Biochemist: The target is uS3, a protein of the small ribosomal subunit.

Its sequence: MGQKVNPISFRLQVHKNWDSRWFASKKDFANWLAEDIKIREVIEKKFAARPTIHRIEIERSANLITVTIHTAKAGVVIGRGGAGVTELKGQIEKIASLPVRINIEEVKRPELSAKLVAENIARQLERRINFRRATKMSAQNTMNAGAKGIRIEVAGRLNNAEMARREKISEGSVSLHTLRNDIDFHTARAQMPNGAGIVGVKVWINKGERS

The starting minibinder, 67 residues long: DIEEQIEFVIDLLEIVDDRYDEFWDELIENYDDDDDDDAEENDKIIYQFNEIFNYLLDQLFRLQRQQ

In silico complex, binder last:
Amino acid sequence: MGQKVNPISFRLQVHKNWDSRWFASKKDFANWLAEDIKIREVIEKKFAARPTIHRIEIERSANLITVTIHTAKAGVVIGRGGAGVTELKGQIEKIASLPVRINIEEVKRPELSAKLVAENIARQLERRINFRRATKMSAQNTMNAGAKGIRIEVAGRLNNAEMARREKISEGSVSLHTLRNDIDFHTARAQMPNGAGIVGVKVWINKGERS
Amino acid sequence: DIEEQIEFVIDLLEIVDDRYDEFWDELIENYDDDDDDDAEENDKIIYQFNEIFNYLLDQLFRLQRQQ
Repeated sequence: MGQKVNPISFRLQVHKNWDSRWFASKKDFANWLAEDIKIREVIEKKFAARPTIHRIEIERSANLITVTIHTAKAGVVIGRGGAGVTELKGQIEKIASLPVRINIEEVKRPELSAKLVAENIARQLERRINFRRATKMSAQNTMNAGAKGIRIEVAGRLNNAEMARREKISEGSVSLHTLRNDIDFHTARAQMPNGAGIVGVKVWINKGERS
Repeated sequence: DIEEQIEFVIDLLEIVDDRYDEFWDELIENYDDDDDDDAEENDKIIYQFNEIFNYLLDQLFRLQRQQ
């Protein structure tokens, strides 16, 4: 007898489980986690229309919070004369408990970032690009950039169909059992226009060995 | 034993992935554009899933390096 987890119960259970894992330590950890989420949210919202942020690293010392933004387009984040970084720093310092330092690092091959690939596919779907074209092109670009493999799954009302379905595409090898493979993973949401619902995008990229 | 730890992490990744698919199926079926509170909570769940899944992948990678 299989018992299917209620989706609403899953939301509550996942929330509780993650809080329990993050709250294994002191109150300061809980406060830092909440602050980290808000900082990431501010940064991601600023560039949501054109996904460029690969990763946000947040490091805390006794007197300083260092936010390192790994981006495909450093010039967009920095802005003319550094105005973009200055504005972002001001926004983050409004929510941070300590002074903030922002570092910008450029990603050389954004096609190997599962996050950027997933978010770019989601934005293409929102612009009504055919999902087979969007996923196939992204897979080819990632493989051409030197990936050992890529897997893309999309779920929802694809091409505005009445019934939701799940479609998968794979190129190369993406195996969790293969030794020393560096797998990058991300999921993104596409908000479809005119009330057509949402589409989920999952991307796995095997980057090969990491040294 | 490293091999047992590797298989445990792989099993956990599959379980978390399956539970996320169930969350997505429910979200797609019951989506409501006008419910801002649900949208924010759903985005937090998606963010936390991405974080824990990548954490588990990093742990798997470290374990596989040892053997």

Where does the binder sit?

Structural biologist: Its two helices lie across the target's strands and adjoining loops, where hydrophobic patches are interspersed with basic side chains. Structures and outcomes alike are computed rather than measured, with each effect drawn from comparing predicted interfaces.

Biochemist: The first round edits the binder with Asp38→Ser + Asn54→Trp. Stronger, weaker or unchanged?

Structural biologist: Predicted to be much weaker, so the starting design remains the current lead. Asp38 has no steady target contact, but Asn54 in helix 2 hydrogen-bonds to the backbone of target Phe185. Tryptophan may be too bulky for that close approach, though the variant cannot be placed reliably.

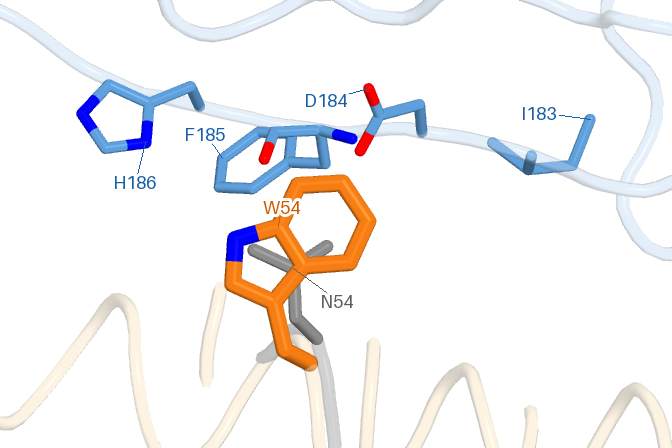
Asn54→Trp overlaid on the earlier pose near target Phe185 and His186, with the old side chain gray, the new one orange and target residues blue. In every panel, a dashed line is a polar contact in that particular model; the text goes by what most predictions agree on, which may be fewer bonds.

Biochemist: Does Glu26→Ala + Phe53→Gly gain or lose affinity?

Structural biologist: It loses a great deal of predicted affinity and has no dependable pose. Glu26 makes no lasting contact, whereas Phe53 rests against target Phe185. Glycine removes that ring and tends to destabilize helices, either of which could explain the loss.

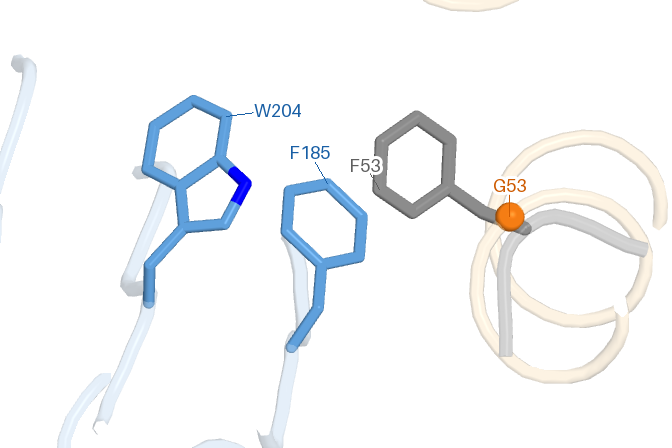
Phe53→Gly overlaid on the earlier pose, beside target Phe185 and Trp204.

Biochemist: True or false: Glu26→Ile + Ile28→Phe binds less tightly than the current lead.

Structural biologist: True, far less tightly in the prediction. Ile28 in helix 1 fits against target Ala155, Gly156 and Ile198. A phenyl ring may crowd that spot, but the variant's placement is uncertain and the other edit could contribute.

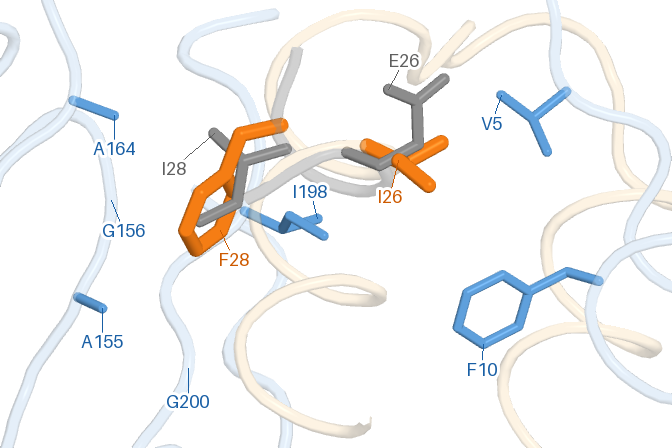
Ile28→Phe + Glu26→Ile, with target Ala155, Gly156 and Ile198.

Biochemist: Would Tyr55→Phe + Phe61→Tyr be worth keeping?

Structural biologist: Yes, predicted binding improves greatly, and this becomes the current lead. Tyr61 keeps the old ring's packing against target Arg180, Asn181, Asp182 and Arg210, and adds a hydrogen bond to that last arginine's backbone. Position 55 has no steady contact before or after. The new bond may help, but with paired edits and a shifted pose, neither edit can take sole credit.

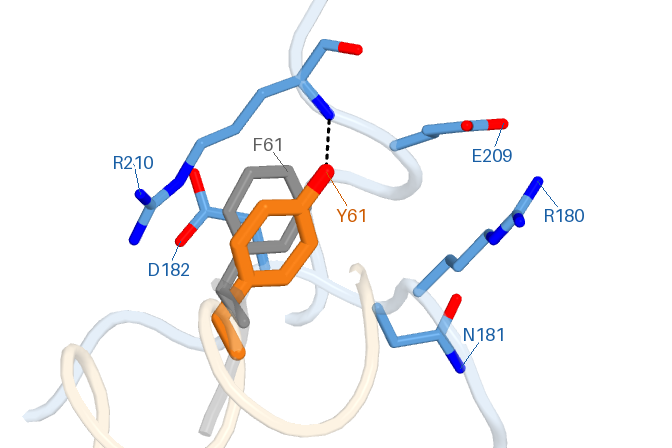
Phe61→Tyr among target Arg180, Asn181, Asp182 and Arg210.

Biochemist: How would you classify Tyr47→Gln + Leu57→Val: stronger, weaker or unchanged?

Structural biologist: Much weaker, as modelled. Tyr47 lies against target Ile37 and Arg40 and hydrogen-bonds to the arginine, while glutamine only grazes the target. Leu57 meets target Ile183, but the shorter valine meets target Phe185 instead as the binder shifts. Both edits plausibly sacrifice useful packing.

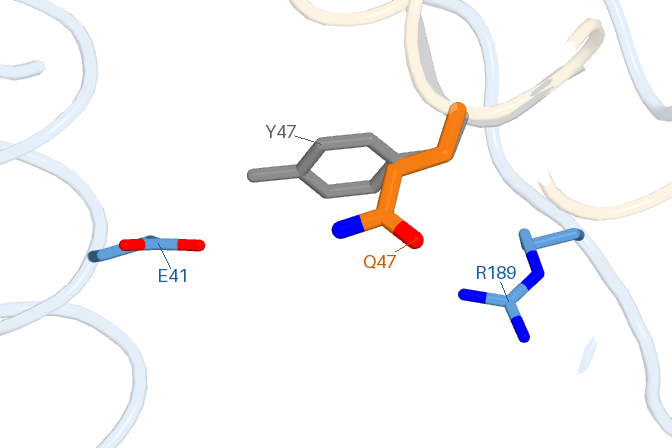
Tyr47→Gln near target Glu41 and Arg189, with the old binder overlaid on the new pose.

Biochemist: Does affinity rise or fall with Ile28→Trp + Leu60→Lys?

Structural biologist: Computed affinity falls sharply, and no trustworthy pose emerges. In the current lead, Ile28 touches target Ala155 and Ile198, and Leu60 touches target Leu176. Tryptophan may overfill the first site, while lysine brings a charge to a hydrophobic partner.

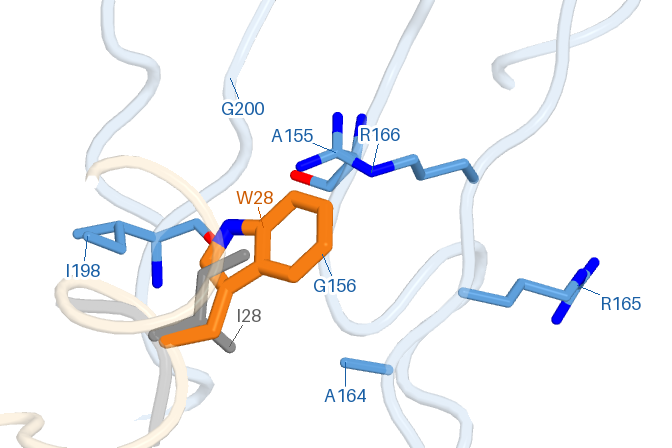
Ile28→Trp overlaid on the earlier pose, near target Ala155, Gly156 and Ile198.

Biochemist: True or false: Tyr31→Met + Gln64→Thr weakens binding.

Structural biologist: True, by a wide predicted margin. Tyr31, in the binder's loop, hydrogen-bonds to target Gln191 and covers target Gly197 and Ile198; methionine contacts target Arg157 instead. Gln64 bonds to the backbone of target Leu176 and leans on target Leu179, whereas threonine bonds to the backbone of target Arg180. The replacement contacts apparently fail to compensate.

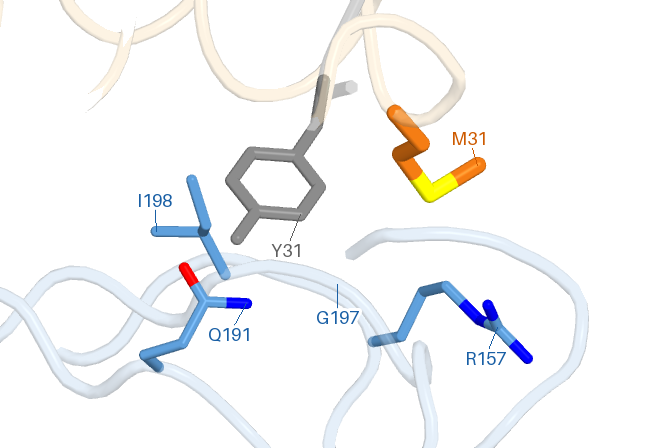
Tyr31→Met with target Arg157, Gln191, Gly197 and Ile198.

Biochemist: Is Ile28→Val + Asp58→Phe worth adopting?

Structural biologist: No, modelled binding declines steeply. Valine still reaches target Ile198, but Phe58 gives up the aspartate's salt bridge to target Arg210 and finds no steady partner. The pose also moves, costing binder Phe49 and Asn54 their contacts with target Phe185, which may matter more than the bridge.

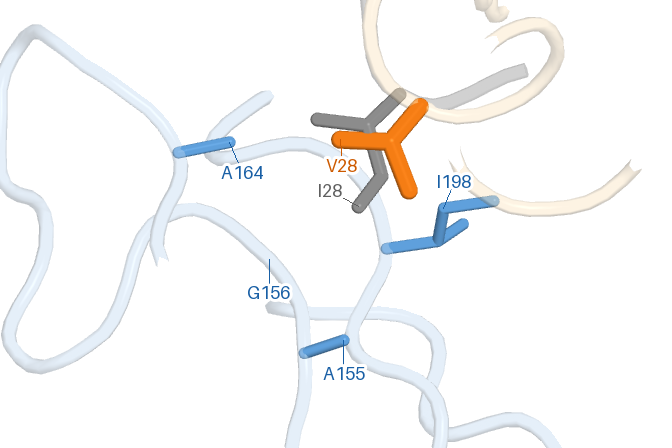
Ile28→Val beside target Ala155, Gly156 and Ile198.

Biochemist: Stronger, weaker or no change for Asn50→His + Phe55→Tyr?

Structural biologist: Much weaker, by prediction. His50 keeps asparagine's bond to the backbone of target Thr187 and engages that threonine further, but stops packing against target His186. The restored Tyr55 has no steady contact. Binder Phe49 and Asn54 again lose contacts in a shifted pose, so histidine's local gains may come at its neighbours' expense.

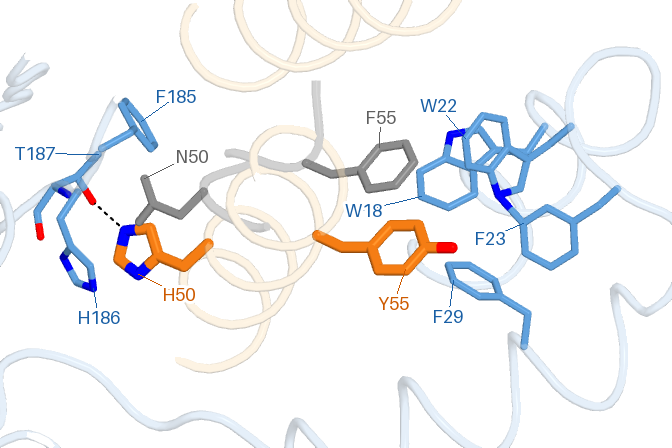
Asn50→His + Phe55→Tyr, with target residues including Phe185, His186 and Thr187.

Biochemist: Does Leu56→Phe + Leu57→Glu gain or lose affinity?

Structural biologist: It is expected to lose heavily, and its position on the target is unresolved. Leu56 has no regular target partner, but Leu57 sits against target Ile183. A carboxylate there would probably shed water without adequate compensation.

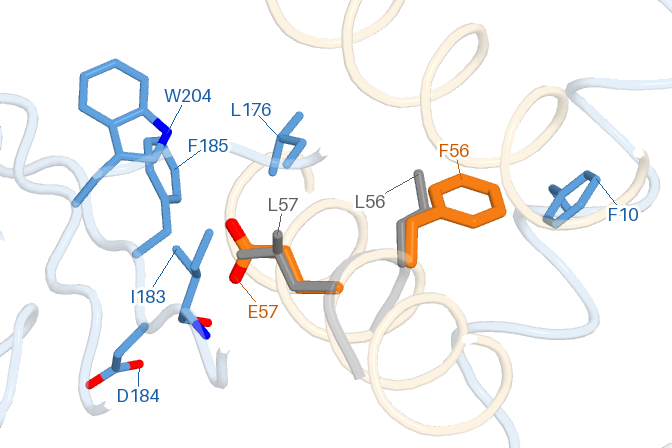
Leu57→Glu + Leu56→Phe overlaid on the earlier pose, near target Leu176, Ile183 and Phe185.

Biochemist: True or false: Phe53→Met + Tyr61→Leu binds less tightly.

Structural biologist: False; predicted binding is roughly equal, and the current lead stays. Flexible Met53 keeps contact with target Phe185 and also reaches target Trp204. Leu61 retains target Arg180 and Asp182 but loses the hydrogen bond to target Arg210, and binder Asp58 loses its salt bridge. Either those polar links are dispensable or the new packing offsets them.

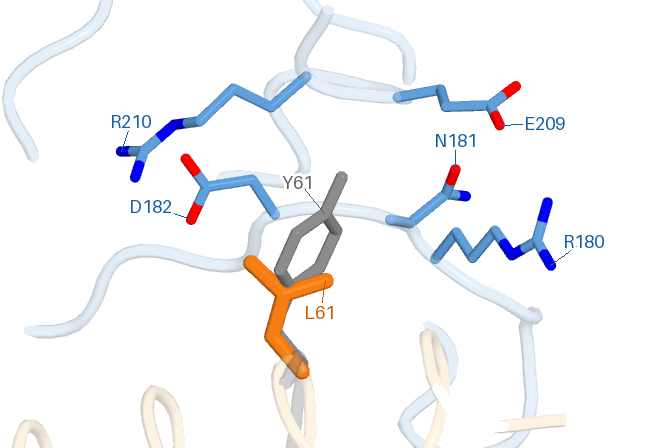
Tyr61→Leu with target Arg180, Asp182 and Arg210.

Biochemist: Would Phe55→Arg + Arg65→Leu be worth carrying forward?

Structural biologist: Not especially; computed binding hardly changes, and the pair is left behind. Arg55 gains contact with target Trp18, and Leu65 settles against target Arg180, which the old arginine only brushed. Binder Glu41 also forms a salt bridge to target Arg11. These additions seem to bring little net benefit.

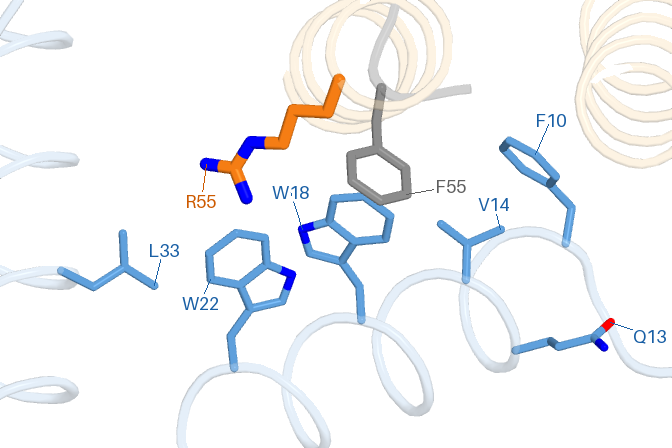
Phe55→Arg near target Val14, Trp18 and Trp22.

Biochemist: Where does Asp21→Ala + Ile46→Val belong: stronger, weaker or unchanged?

Structural biologist: Far weaker in the prediction, with no reliable pose. Asp21 forms salt bridges to target Arg166 and Lys202, which alanine cannot do. Ile46 lies along target Arg189, and valine has less reach. Losing the charge is a likely cause, though this round does not isolate it.

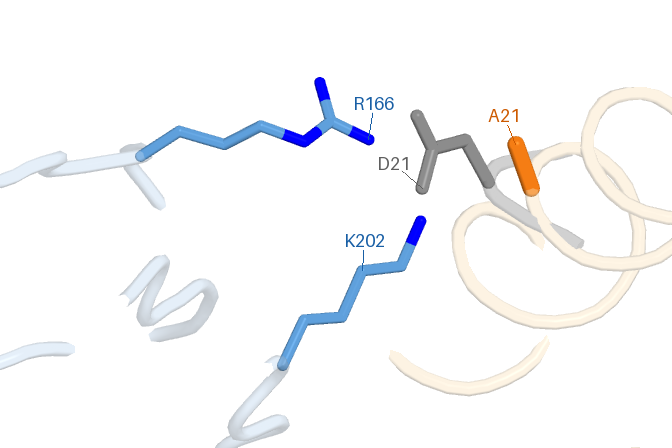
Asp21→Ala with target Arg166 and Lys202.

Biochemist: Is affinity gained or lost with Gln48→Arg + Phe49→His?

Structural biologist: Predicted affinity is gained, making this the current lead. Neither residue at 48 has a steady target contact. Phe49 touches target Phe185 and Thr187; the smaller, more polar histidine keeps only the former, and binder Asn54 now packs against that phenylalanine too. Helix 2 may sit better, but the contacts do not clearly explain the gain.

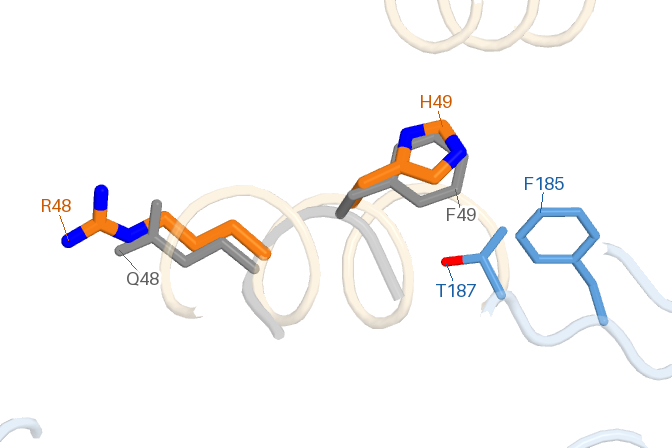
Phe49→His + Gln48→Arg, with target Phe185 and Thr187.

Biochemist: True or false: Tyr47→Met + Leu57→Phe binds less tightly than this new lead.

Structural biologist: True, much less tightly as modelled. Met47 loses tyrosine's packing against target Arg40. Phe57 spreads from target Ile183 onto target Leu176 and Phe185, but binder His49, Asn54 and Leu60 lose their packing on those same two residues. The larger ring may displace its neighbours.

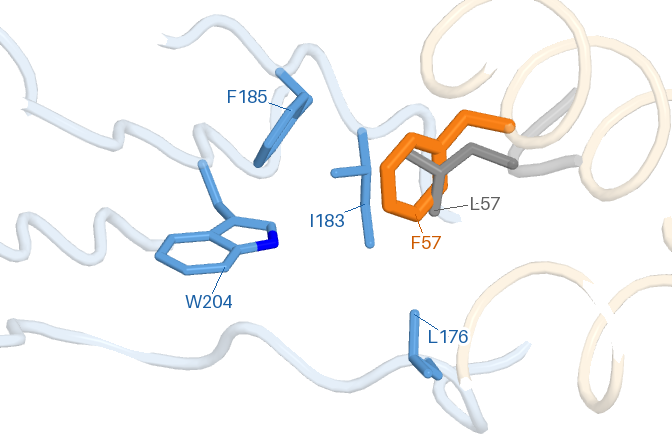
Leu57→Phe among target Leu176, Ile183, Phe185 and Trp204.

Biochemist: Is Ile46→Arg + Leu57→Lys worth keeping?

Structural biologist: No, expected binding drops severely, and the variant cannot be confidently positioned. Arg46 would put a positive charge where isoleucine touches target Arg189, and Lys57 would put one against hydrophobic target Ile183. Repulsion and charge burial are both plausible penalties.

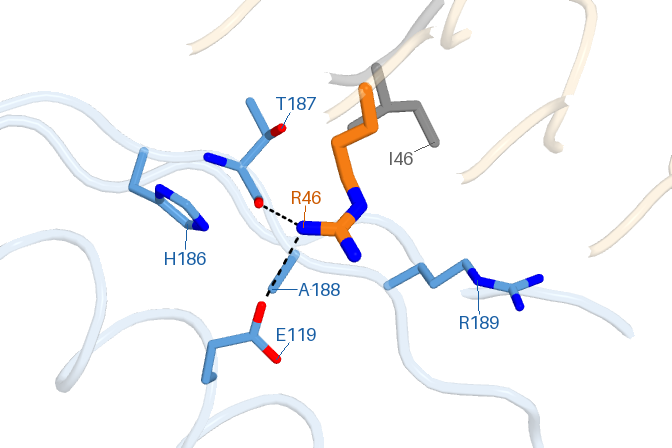
Ile46→Arg near target Thr187, Ala188 and Arg189.

Biochemist: Does Tyr20→Lys + Trp24→Tyr make a stronger binder, a weaker one or neither?

Structural biologist: A much weaker one is predicted, with no clear pose. Tyr20 hydrogen-bonds to target Thr187 and packs against it and target Lys202, which a lysine could repel. Trp24 spans target Arg189, Ile198, Val199 and Gly200 and bonds to the backbone of target Ala155. Tyrosine probably cannot reproduce that broad fit.

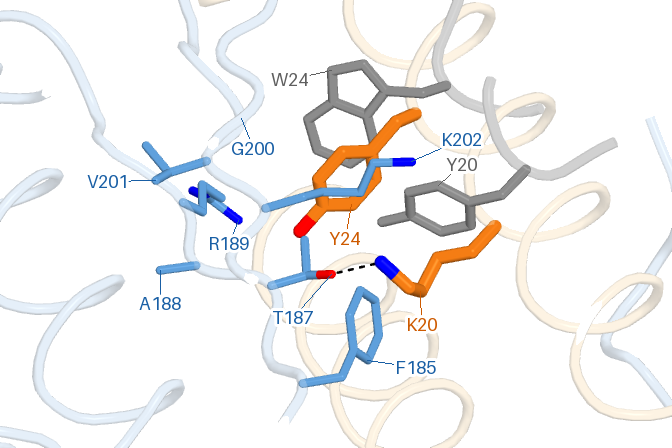
Trp24→Tyr + Tyr20→Lys, with target Thr187, Arg189, Gly200 and Lys202.

Biochemist: Does Tyr20→Ile + Leu27→Lys gain or lose affinity?

Structural biologist: It suffers a large computed loss, and its placement is doubtful. Isoleucine lacks Tyr20's ring and hydroxyl, while lysine puts a charge where Leu27 meets target Ile198. Both replacements of Tyr20 suggest that it matters, although each comes with another interface edit.

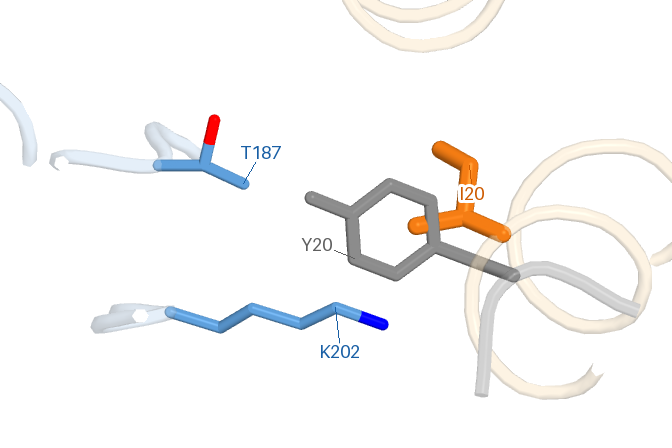
Tyr20→Ile beside target Thr187 and Lys202.

Biochemist: Which design comes out best overall?

Structural biologist: The one carrying Gln48→Arg + Phe49→His + Tyr55→Phe + Phe61→Tyr. It is predicted to bind far better than the start, with a confidently modelled interface.

Its sequence: DIEEQIEFVIDLLEIVDDRYDEFWDELIENYDDDDDDDAEENDKIIYRHNEIFNFLLDQLYRLQRQQ

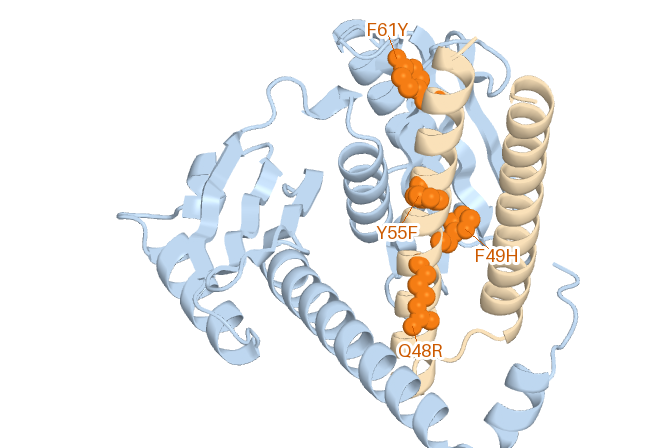
The whole final complex, with the target pale blue, the binder pale orange and side chains that differ from the start as orange spheres.

Biochemist: So what does this target want from a binder?

Structural biologist: Since edits come in pairs, individual preferences are inferences. On the helix 1 side, the predictions favor aromatics that both pack and hydrogen-bond, namely Tyr20, Trp24 and the loop's Tyr31, with aliphatic Leu27 and Ile28 nearby. They also favor acidic Asp21 facing target Arg166 and Lys202. Binder Asp17 and Asp25 add salt bridges there, and Ile10 and Leu13 cover target Leu176, though these four are untested.

Along helix 2, they favor Ile46 and Tyr47 against target arginines, compact Asn50 and Asn54 bonding to the target's backbone, and His49 plus a hydrophobic residue at 53 around target Phe185. Leucines suit 57 and 60, against target Ile183 and Leu176 respectively. Tyrosine suits 61, although leucine does about as well alongside Met53.

The predictions argue against charges on the hydrophobic contacts, glycine at 53, large rings at 28, 54 or 57, and edits that gain local contacts while loosening the packing around target Phe185.